# Minibinder design against a Caldicellulosiruptor DUF86 domain-containing protein

The target was a DUF86 domain-containing protein from Caldicellulosiruptor.

Target sequence: MVKKELVSEKIDRIWFSLNRLKRFQNINLEEFKKDQDVQDIVIYNLFLIIQNLIDIGNHIIADEGFETPGYYGEIPEILSKEKVVSENLASVFKKMISFRNIIVHEYSKVDLAKVYDILIYGIDDINKILDEIIKYAKL

Starting binder sequence: NEELKRQLKMIKFIVNYNREDFKAMIKAFMKSAEEEADEETVEKLKKAVKEKFGKKKKLTKKEMLELLEELKEILDQ

Computed backbone of the complex, before any changes:
């Protein structure tokens, strides 16, 4: 049985970071590439969002007794198999985990155009993943 | 050296939330440094990292922050 308080706390942290990111959505790509402070704020908040999604996924898997993932990339697959999230949104979640891993392991290869695309177009998908988790956990 | 300092700043922010990836982030930092800094600076950075980790499998948060400050100081010289 999923502990609603723990999931809700992590969702609140995601919403806080999403609200910070919304402040920068009026920036165009050329401005974004020149503004290192905005770049750093966006990258950090995207990392936080993705890490909290991973933590929520791990918590659900453990509380429900689903198959234990061997690595983070399996979390969305397990959640989709167990019908916590749709296949389409699980694919998006998996791509976001891959992006988070680039921040950790290959920081010099972080693609600013990709970061910008997530800032402008990726927030809707994050909200959709959260909506499915909220529905599943009956929050 | 400013890009390397930005990378250290990002590592410092992440360590305050999540410390599991610290060693991986330091390895990525050293790869960046080998591409961007002069050989004398890279050697000083390598020595600091090697001495801080030593034979330890994990660092405490205090040790992680100490290493990050030491690396920043090397870049500031």
């Amino acid at each position: 049985m999923v502990k609603k308080e723990l999931v809700s706390e992590k969702i609140d942290r995601i919403w806080f970071s999403l609200n910070r990111l919304k402040r920068f959505q009026n920036i165009n790509l050329e401005e974004f590439k020149k503004d290192q402070d905005v770049q750093d704020i966006v990258i950090y908040n995207l990392f936080l969002i993705i890490q909290n999604l991973i933590d929520i996924g791990n918590h659900i898997i453990a509380d429900e007794g689903f198959e234990t993932p061997g690595y983070y990339g399996e979390i969305p697959e397990i959640l989709s198999k167990e019908k916590v999230v749709s296949e389409n949104l699980a694919s998006v979640f998996k791509k976001m985990i891959s992006f988070r891993n680039i921040i950790v392991h290959e920081y010099s290869k972080v693609d600013l155009a990709k970061v910008y695309d997530i800032l402008i177009y990726g927030i809707d998908d994050i909200n959709k993943i959260l909506d499915e988790i909220i529905k599943y956990a009956k929050l | 050296n400013e890009e390397l300092k930005r990378q250290l700043k990002m590592i410092k922010f992440i360590v305050n939330y999540n410390r599991e990836d610290f060693k991986a982030m330091i390895k990525a930092f050293m790869k960046s440094a080998e591409e961007e800094a002069d050989e004398e600076t890279v050697e000083k950075l390598k020595k600091a990292v090697k001495e801080k980790f030593g034979k330890k499998k994990k660092l405490t948060k205090k040790e992680m922050l100490e290493l990050l400050e030491e690396l920043k100081e090397i870049l500031d010289q």

Nothing here was measured: all structures and effects on binding came from a structure prediction model and are, presumably, reasonable guesses.

## 1. Ala24→Trp

Ala24, in the binder's second helix, only grazed the target's Val104 and His105. With tryptophan there, predicted affinity was much lower, and the starting design was kept.

The indole lay against His105, and the binder's Phe13 reached the target's Leu48. However, the binder's Glu3 and Arg6 lost hydrogen bonds to the target's Gln36, and its Met10 left the target's Asp40. The large ring probably shifted the whole binder.

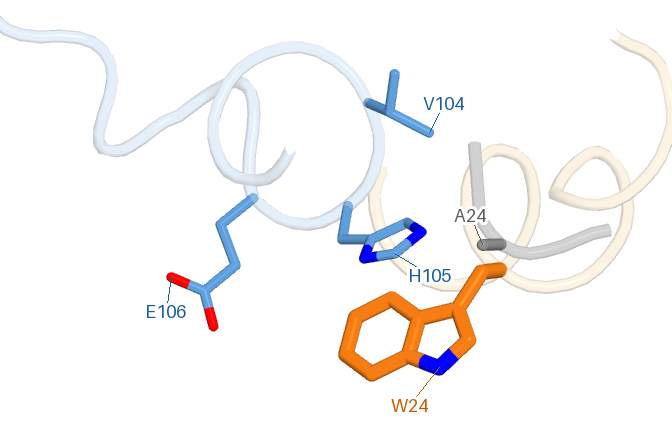
Ala24→Trp, with the old side chain in gray, the new one in orange and the target's Val104, His105 and Glu106 in blue. The close-ups each come from a single predicted structure, whose polar contacts are dashed; a bond that most other predictions lack is treated as absent in the text.

## 2. Ala28→Ser and Lys31→Arg

Farther along the second helix, Ala28 rested on the target's His105, and Lys31 sat near the target's similarly charged Lys109. The double mutant was predicted to bind more tightly and became the best design so far.

Ser28 kept the His105 contact and formed hydrogen bonds to the backbone of His105 and Tyr107 on the target. Arg31 also bonded to the His105 backbone. Satisfying these backbone groups probably helped, though neither mutation was tested alone.

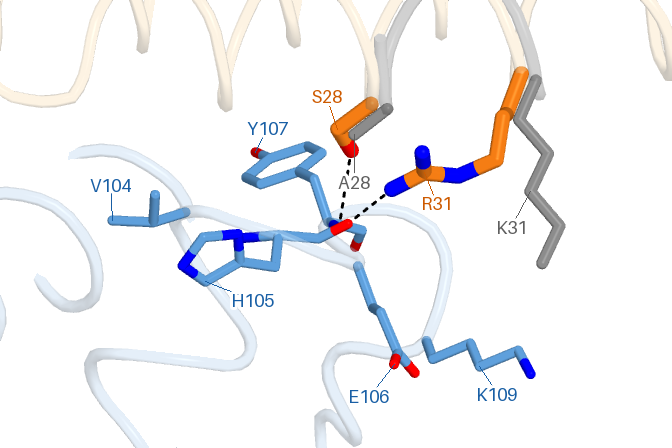
Ala28→Ser and Lys31→Arg beside the target's Val104 to Tyr107 and Lys109.

## 3. Ile14→Leu

Ile14, in the binder's first helix, leaned against the target's Phe47. The leucine mutant was a poorer predicted binder and was dropped.

Leu14 touched both Tyr44 and Phe47 on the target, so the contacts did not explain the loss. Isoleucine's branched shape may have fitted this aromatic surface more closely.

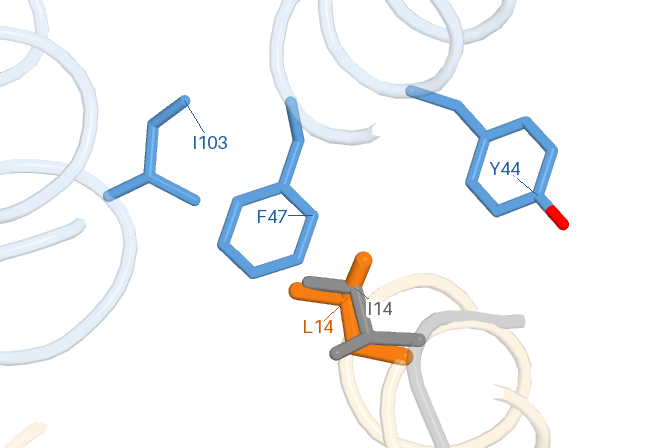
Ile14→Leu with the target's Tyr44, Phe47 and Ile103.

## 4. Met25→Phe

The binder's Met25, in the second helix, lay against the target's Val104. Predicted binding was far weaker with phenylalanine, so methionine stayed.

The ring reached the target's Phe47 and Ile103 as well as Val104, but more contact did not mean a better fit. A rigid ring may have crowded a space to which flexible methionine could adapt.

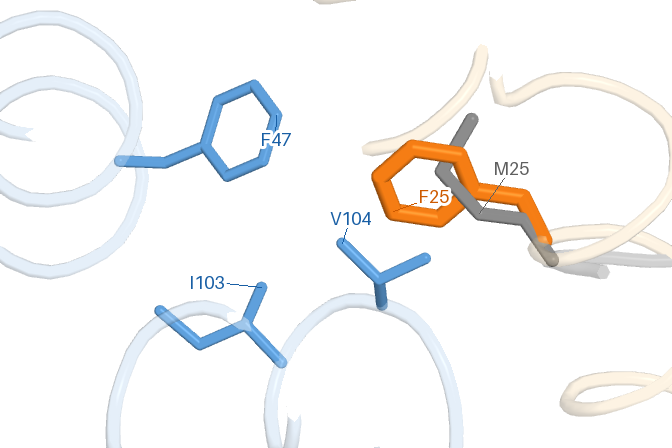
Met25→Phe with the target's Phe47, Ile103 and Val104.

## 5. Lys57→Gln

Lys57 sat in a binder loop and made no lasting contact with the target. Glutamine left predicted affinity essentially unchanged and was not adopted.

Gln57 also stayed clear of the target, which probably made the lost charge unimportant.

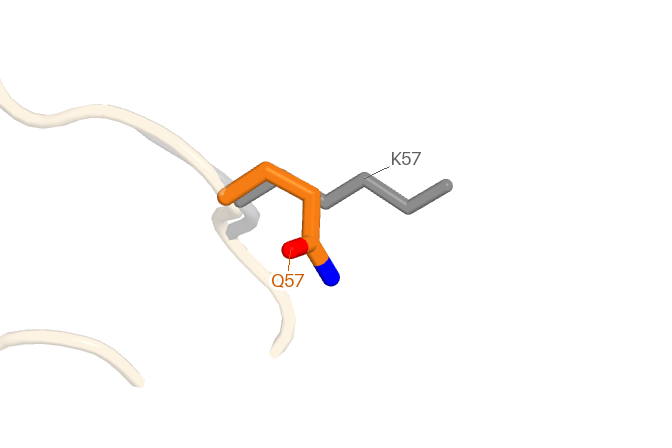
Lys57→Gln, with no target residue near enough to be drawn.

## 6. Asn18→Glu

Asn18, in the loop between the binder's first two helices, brushed the target's Phe47, Gln51 and Arg100. The glutamate mutant was predicted to bind about as well as the best design so far and was not kept.

Glu18 settled against Phe47 and formed a salt bridge with Arg100, while the binder's Tyr17 gained contact with Gln51. The cost of stripping water from the new charge may have offset these gains.

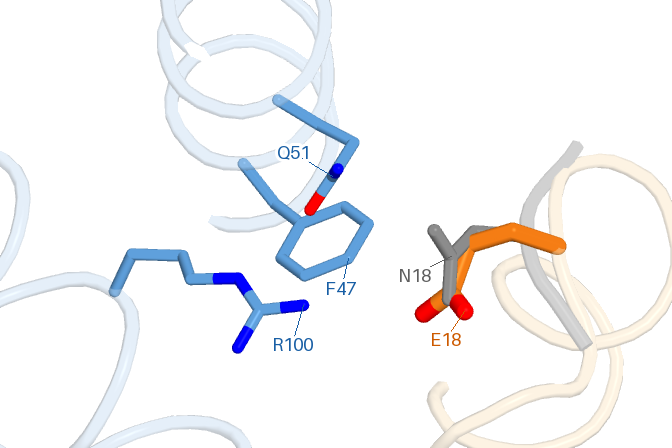
Asn18→Glu with the target's Phe47, Gln51 and Arg100.

## 7. Gln7→Trp

In the binder's first helix, Gln7 rested against the target's Tyr107. Substituting tryptophan was computed to be strongly unfavorable, and glutamine remained.

Trp7 still touched Tyr107, but the binder's Ser28 lost its hydrogen bond to that residue's backbone. The binder's Glu3 and Arg6 also lost bonds to the target's Gln36. The added bulk probably pushed this end of the interface apart.

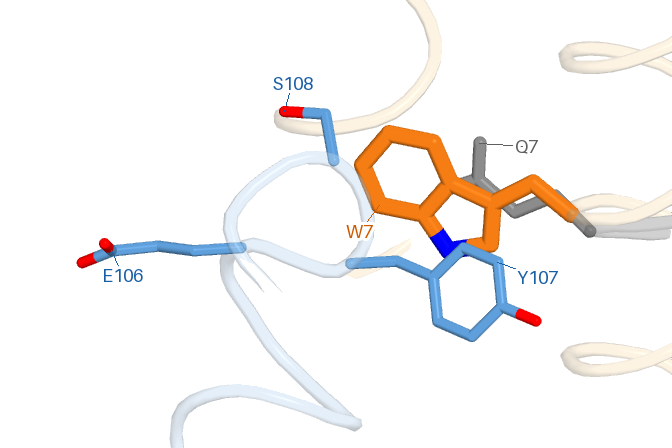
Gln7→Trp with the target's Glu106, Tyr107 and Ser108.

## 8. Met10→Gln

Met10, in the binder's first helix, nestled among the target's Asp40, Ile43, Tyr44 and Tyr107. Predicted affinity was lower with glutamine, and the mutation was discarded.

Gln10 kept the Tyr107 contact and hydrogen-bonded to the Asp40 backbone, but no longer packed with Ile43 or Tyr44. A polar amide was probably a poor substitute for methionine in this largely hydrophobic site.

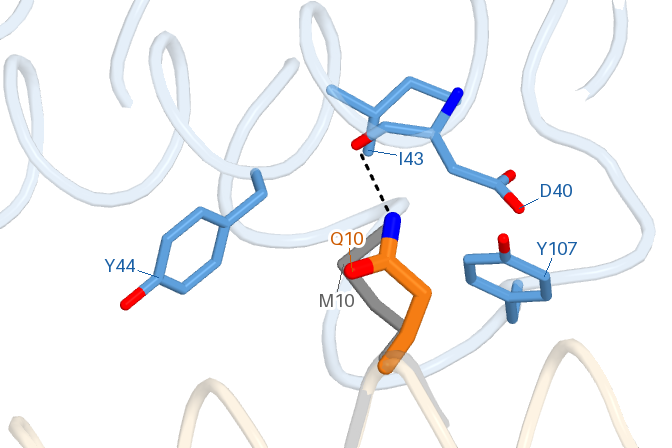
Met10→Gln with the target's Asp40, Ile43, Tyr44 and Tyr107.

## 9. Glu3→Arg

Near the start of the binder's first helix, Glu3 formed a hydrogen bond with the target's Gln36. Reversing the charge made no appreciable difference to predicted binding, and glutamate was retained.

Arg3 found no stable partner on the target, suggesting that this peripheral hydrogen bond contributed little.

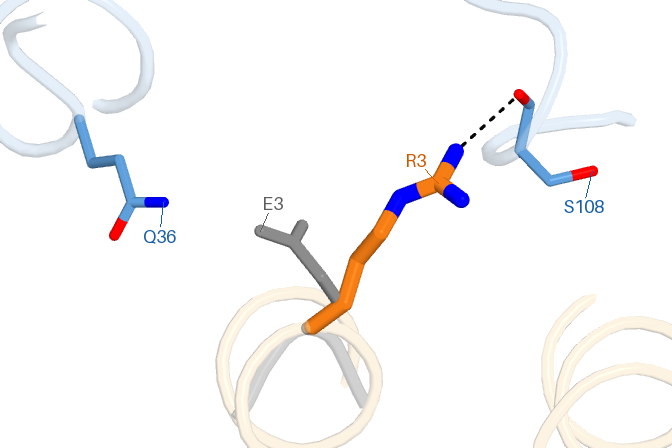
Glu3→Arg with the target's Gln36 and Ser108.

## 10. Asp21→Lys

Asp21, in the binder's second helix, formed a salt bridge with the target's Arg100 and touched its Val104. The lysine mutant was predicted to bind far more weakly and was rejected.

It could not be placed reliably on the target, so its contacts were unknown. A long, positively charged side chain facing Arg100 would plausibly have been repelled.

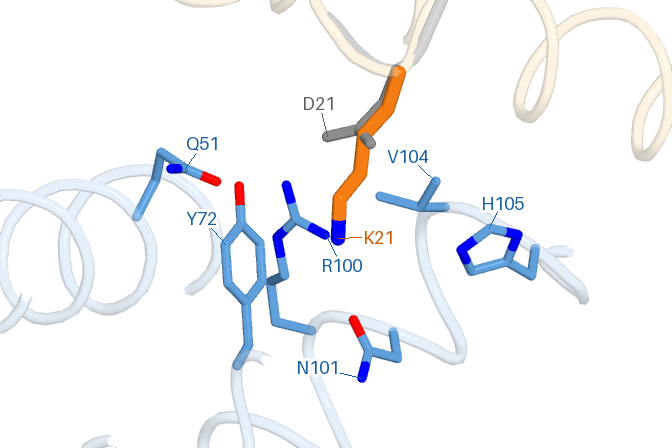
Asp21→Lys laid onto the earlier design's pose, with target residues including Arg100, Val104 and His105.

## 11. Ala24→Gln

The binder's Ala24, in light contact with the target's Val104 and His105, was changed to glutamine. Predicted binding was weaker, so alanine stayed.

Gln24 pressed against His105, as tryptophan had. Both larger residues did worse than alanine, and the bulkier one lost more, suggesting that there was little room here.

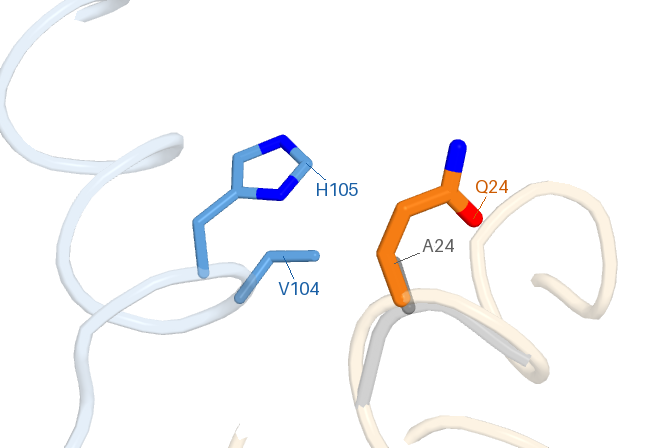
Ala24→Gln with the target's Val104 and His105.

## 12. Phe13→Met

The binder's Phe13, in the first helix, lay against the target's Tyr44. Methionine gave a higher predicted affinity, and this mutant, which also carried Ser28 and Arg31, became the best design so far.

Met13 touched the same tyrosine, so no new partner accounted for the gain. Its flexible side chain may have settled against the ring more comfortably than phenylalanine did.

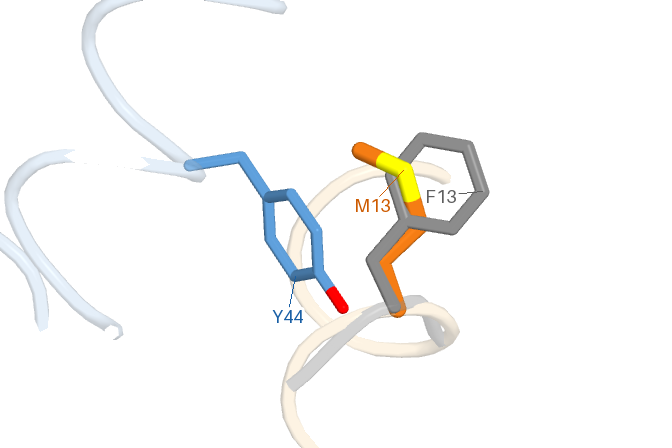
Phe13→Met with the target's Tyr44.

## 13. Tyr17→Gln

Tyr17, at the end of the binder's first helix, touched the target's Leu48. Predicted affinity was about the same with glutamine, which was not carried forward.

Gln17 maintained the Leu48 contact, and the binder's Asn18 gained one with the target's Gln51. An aromatic ring was apparently unnecessary here.

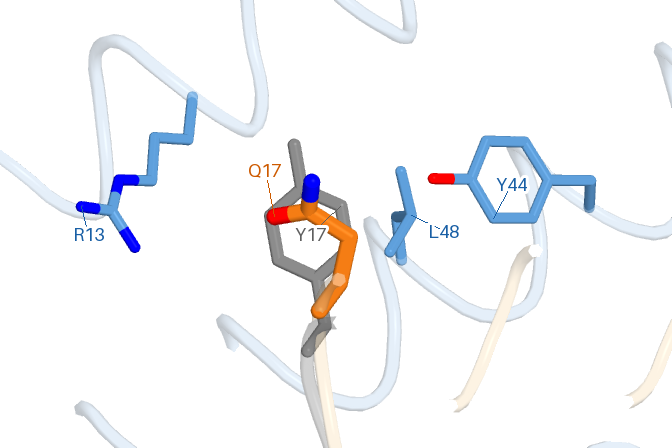
Tyr17→Gln with the target's Arg13, Tyr44 and Leu48.

## 14. Asp21→Val

The binder's Asp21, which paired with the target's Arg100 and touched its Val104, was replaced by valine. The mutation was computed to be roughly neutral, and aspartate was kept.

Val21 gave up the salt bridge but still touched Val104, where hydrophobic contact may have compensated. The earlier loss with lysine therefore probably reflected its positive charge or length more than the missing bridge.

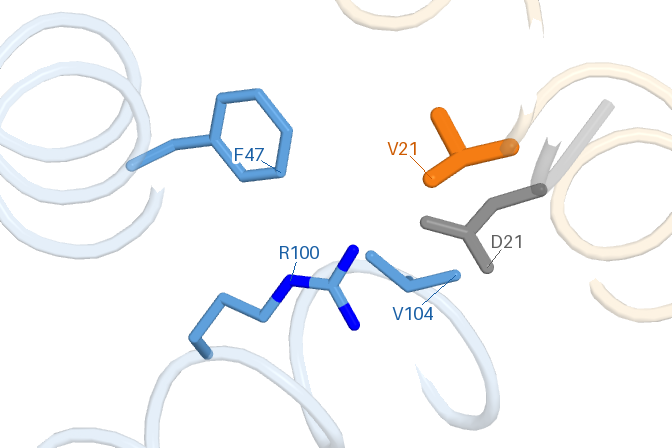
Asp21→Val with the target's Phe47, Arg100 and Val104.

## 15. Glu3→Arg and Ile14→Tyr

Both mutations lay in the binder's first helix, where Glu3 bonded to the target's Gln36 and Ile14 now touched the target's Tyr44 and Phe47. This mutant was a much poorer predicted binder, and neither mutation was kept.

Arg3 again had no steady partner, while Tyr14 kept both aromatic contacts and reached the target's Ile103. The binder's Met25 gained contact with Phe47, but its Asn18 lost that contact and its Met10 left the target's Tyr107. Since Glu3→Arg alone had been neutral in an earlier design, tyrosine was the likelier cause, perhaps distorting a site shaped for isoleucine.

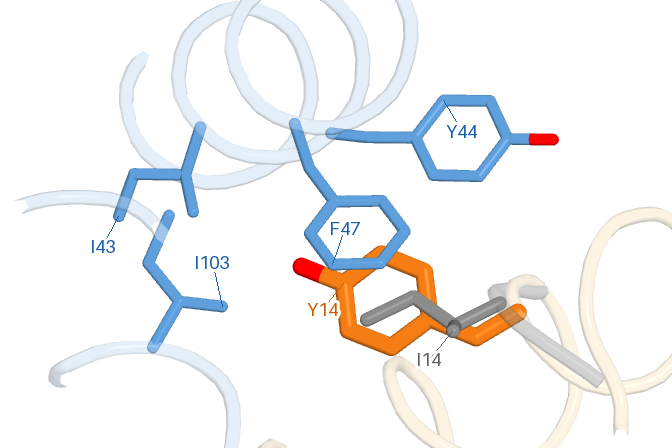
Ile14→Tyr with the target's Ile43, Tyr44, Phe47 and Ile103.

## 16. Glu51→Lys

The binder's Glu51, in its third helix, had no persistent contact with the target. With lysine, predicted binding was neither stronger nor weaker to any clear degree, and glutamate stayed.

Lys51 made no steady contact either, so the charge was probably too far from the interface to matter.

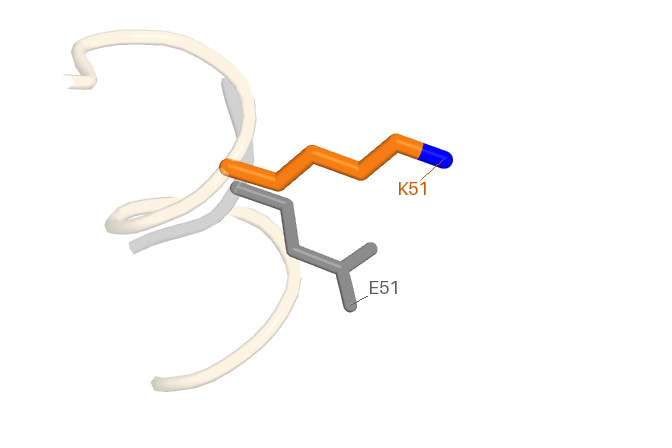
Glu51→Lys, with no target residue within drawing range.

## 17. Glu20→Asp

Glu20, early in the binder's second helix, only skimmed the target's Tyr72 by this stage. Shortening it to aspartate had little effect on predicted affinity, and the mutation was set aside.

Asp20 no longer reached the target consistently, suggesting that the Tyr72 contact had been marginal.

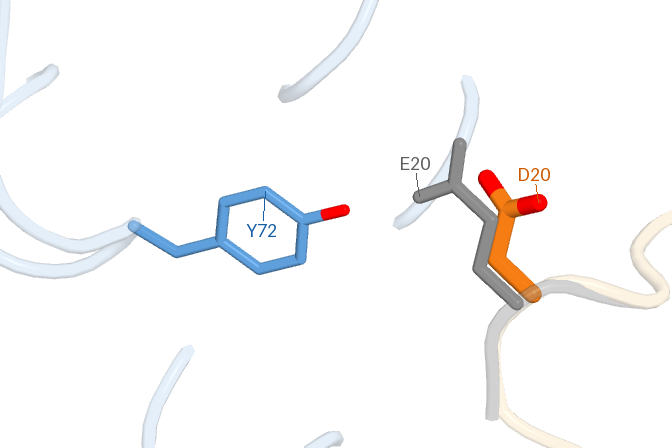
Glu20→Asp with the target's Tyr72.

## 18. Asn18→Glu and Asp21→Val

The binder's loop residue Asn18 now rested on the target's Phe47, while its Asp21 engaged the target's Arg100 and Val104. The double mutant was predicted to bind about as tightly as the best design so far and did not replace it.

Val21 kept the Val104 contact. Glu18 touched the target's Phe47 and Gln51, but lay near its negatively charged Asp55 and did not pair with Arg100. Neither position bridged to Arg100, further suggesting that this salt bridge was dispensable.

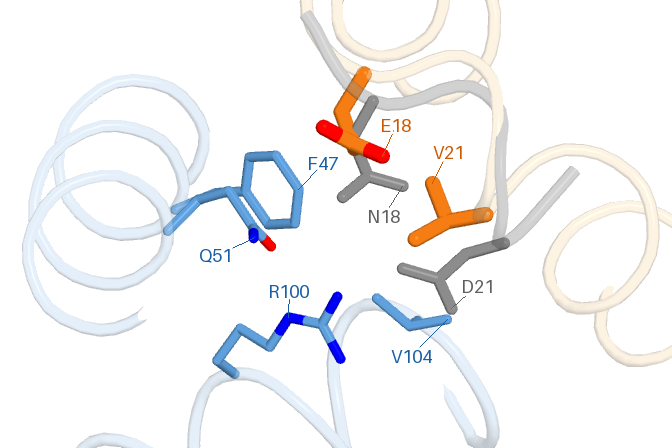
Asn18→Glu and Asp21→Val with the target's Phe47, Gln51, Arg100 and Val104.

## 19. Tyr17→Gln and Asn18→Glu

Where the binder's first helix met the loop, Tyr17 touched the target's Leu48 and Asn18 its Phe47. Changing both left predicted affinity much as it was, and the pair was not adopted.

Gln17 preserved the Leu48 contact. Glu18 again lay against the target's Phe47 and Gln51, close to its Asp55, where repulsion may have cancelled any benefit from the extra packing.

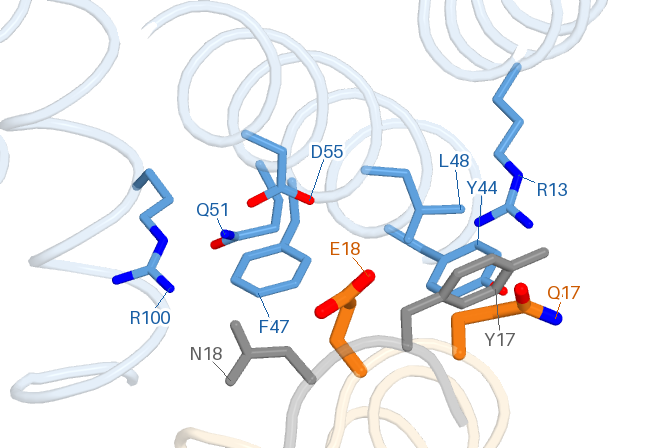
Tyr17→Gln and Asn18→Glu with target residues including Phe47, Leu48, Gln51 and Asp55.

## The final design

The best design overall was mutant 12, carrying Phe13→Met, Ala28→Ser and Lys31→Arg. It was predicted to bind much more tightly than the starting design, and its interface was modelled with confidence.

Final binder sequence: NEELKRQLKMIKMIVNYNREDFKAMIKSFMRSAEEEADEETVEKLKKAVKEKFGKKKKLTKKEMLELLEELKEILDQ

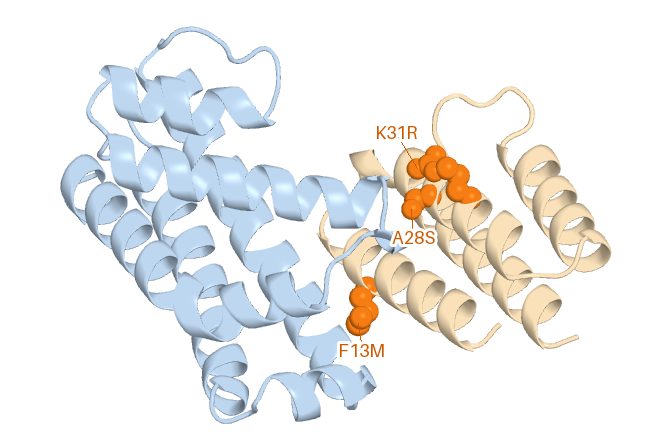
The final complex, with the target in pale blue, the binder in pale orange and the side chains that differ from the start as orange spheres.

## What the predictions favored

On the binder's first helix, the predictions favored nonaromatic hydrophobic side chains against the target's Ile43, Tyr44, Phe47 and Tyr107. Methionine did better than glutamine at position 10 and than phenylalanine at 13, while position 14 preferred isoleucine even to leucine. The binder's Arg6 bonded to the target's Gln36, Gln39 and Asp40 in the final model, but was never varied.

On the second helix, they favored a small Ala24 and a flexible Met25 near the target's Val104, with Ser28 and Arg31 together hydrogen-bonding to the target's backbone at His105 and Tyr107. Position 21 accepted aspartate or valine. The substitutions tried at binder positions 3, 17, 18, 20, 51 and 57 made little predicted difference.

The changes to avoid, by these predictions, were large aromatic rings at binder positions 7, 24, 25 and probably 14, even a medium-sized side chain at 24, a polar residue at 10, and lysine at 21 opposite the target's Arg100.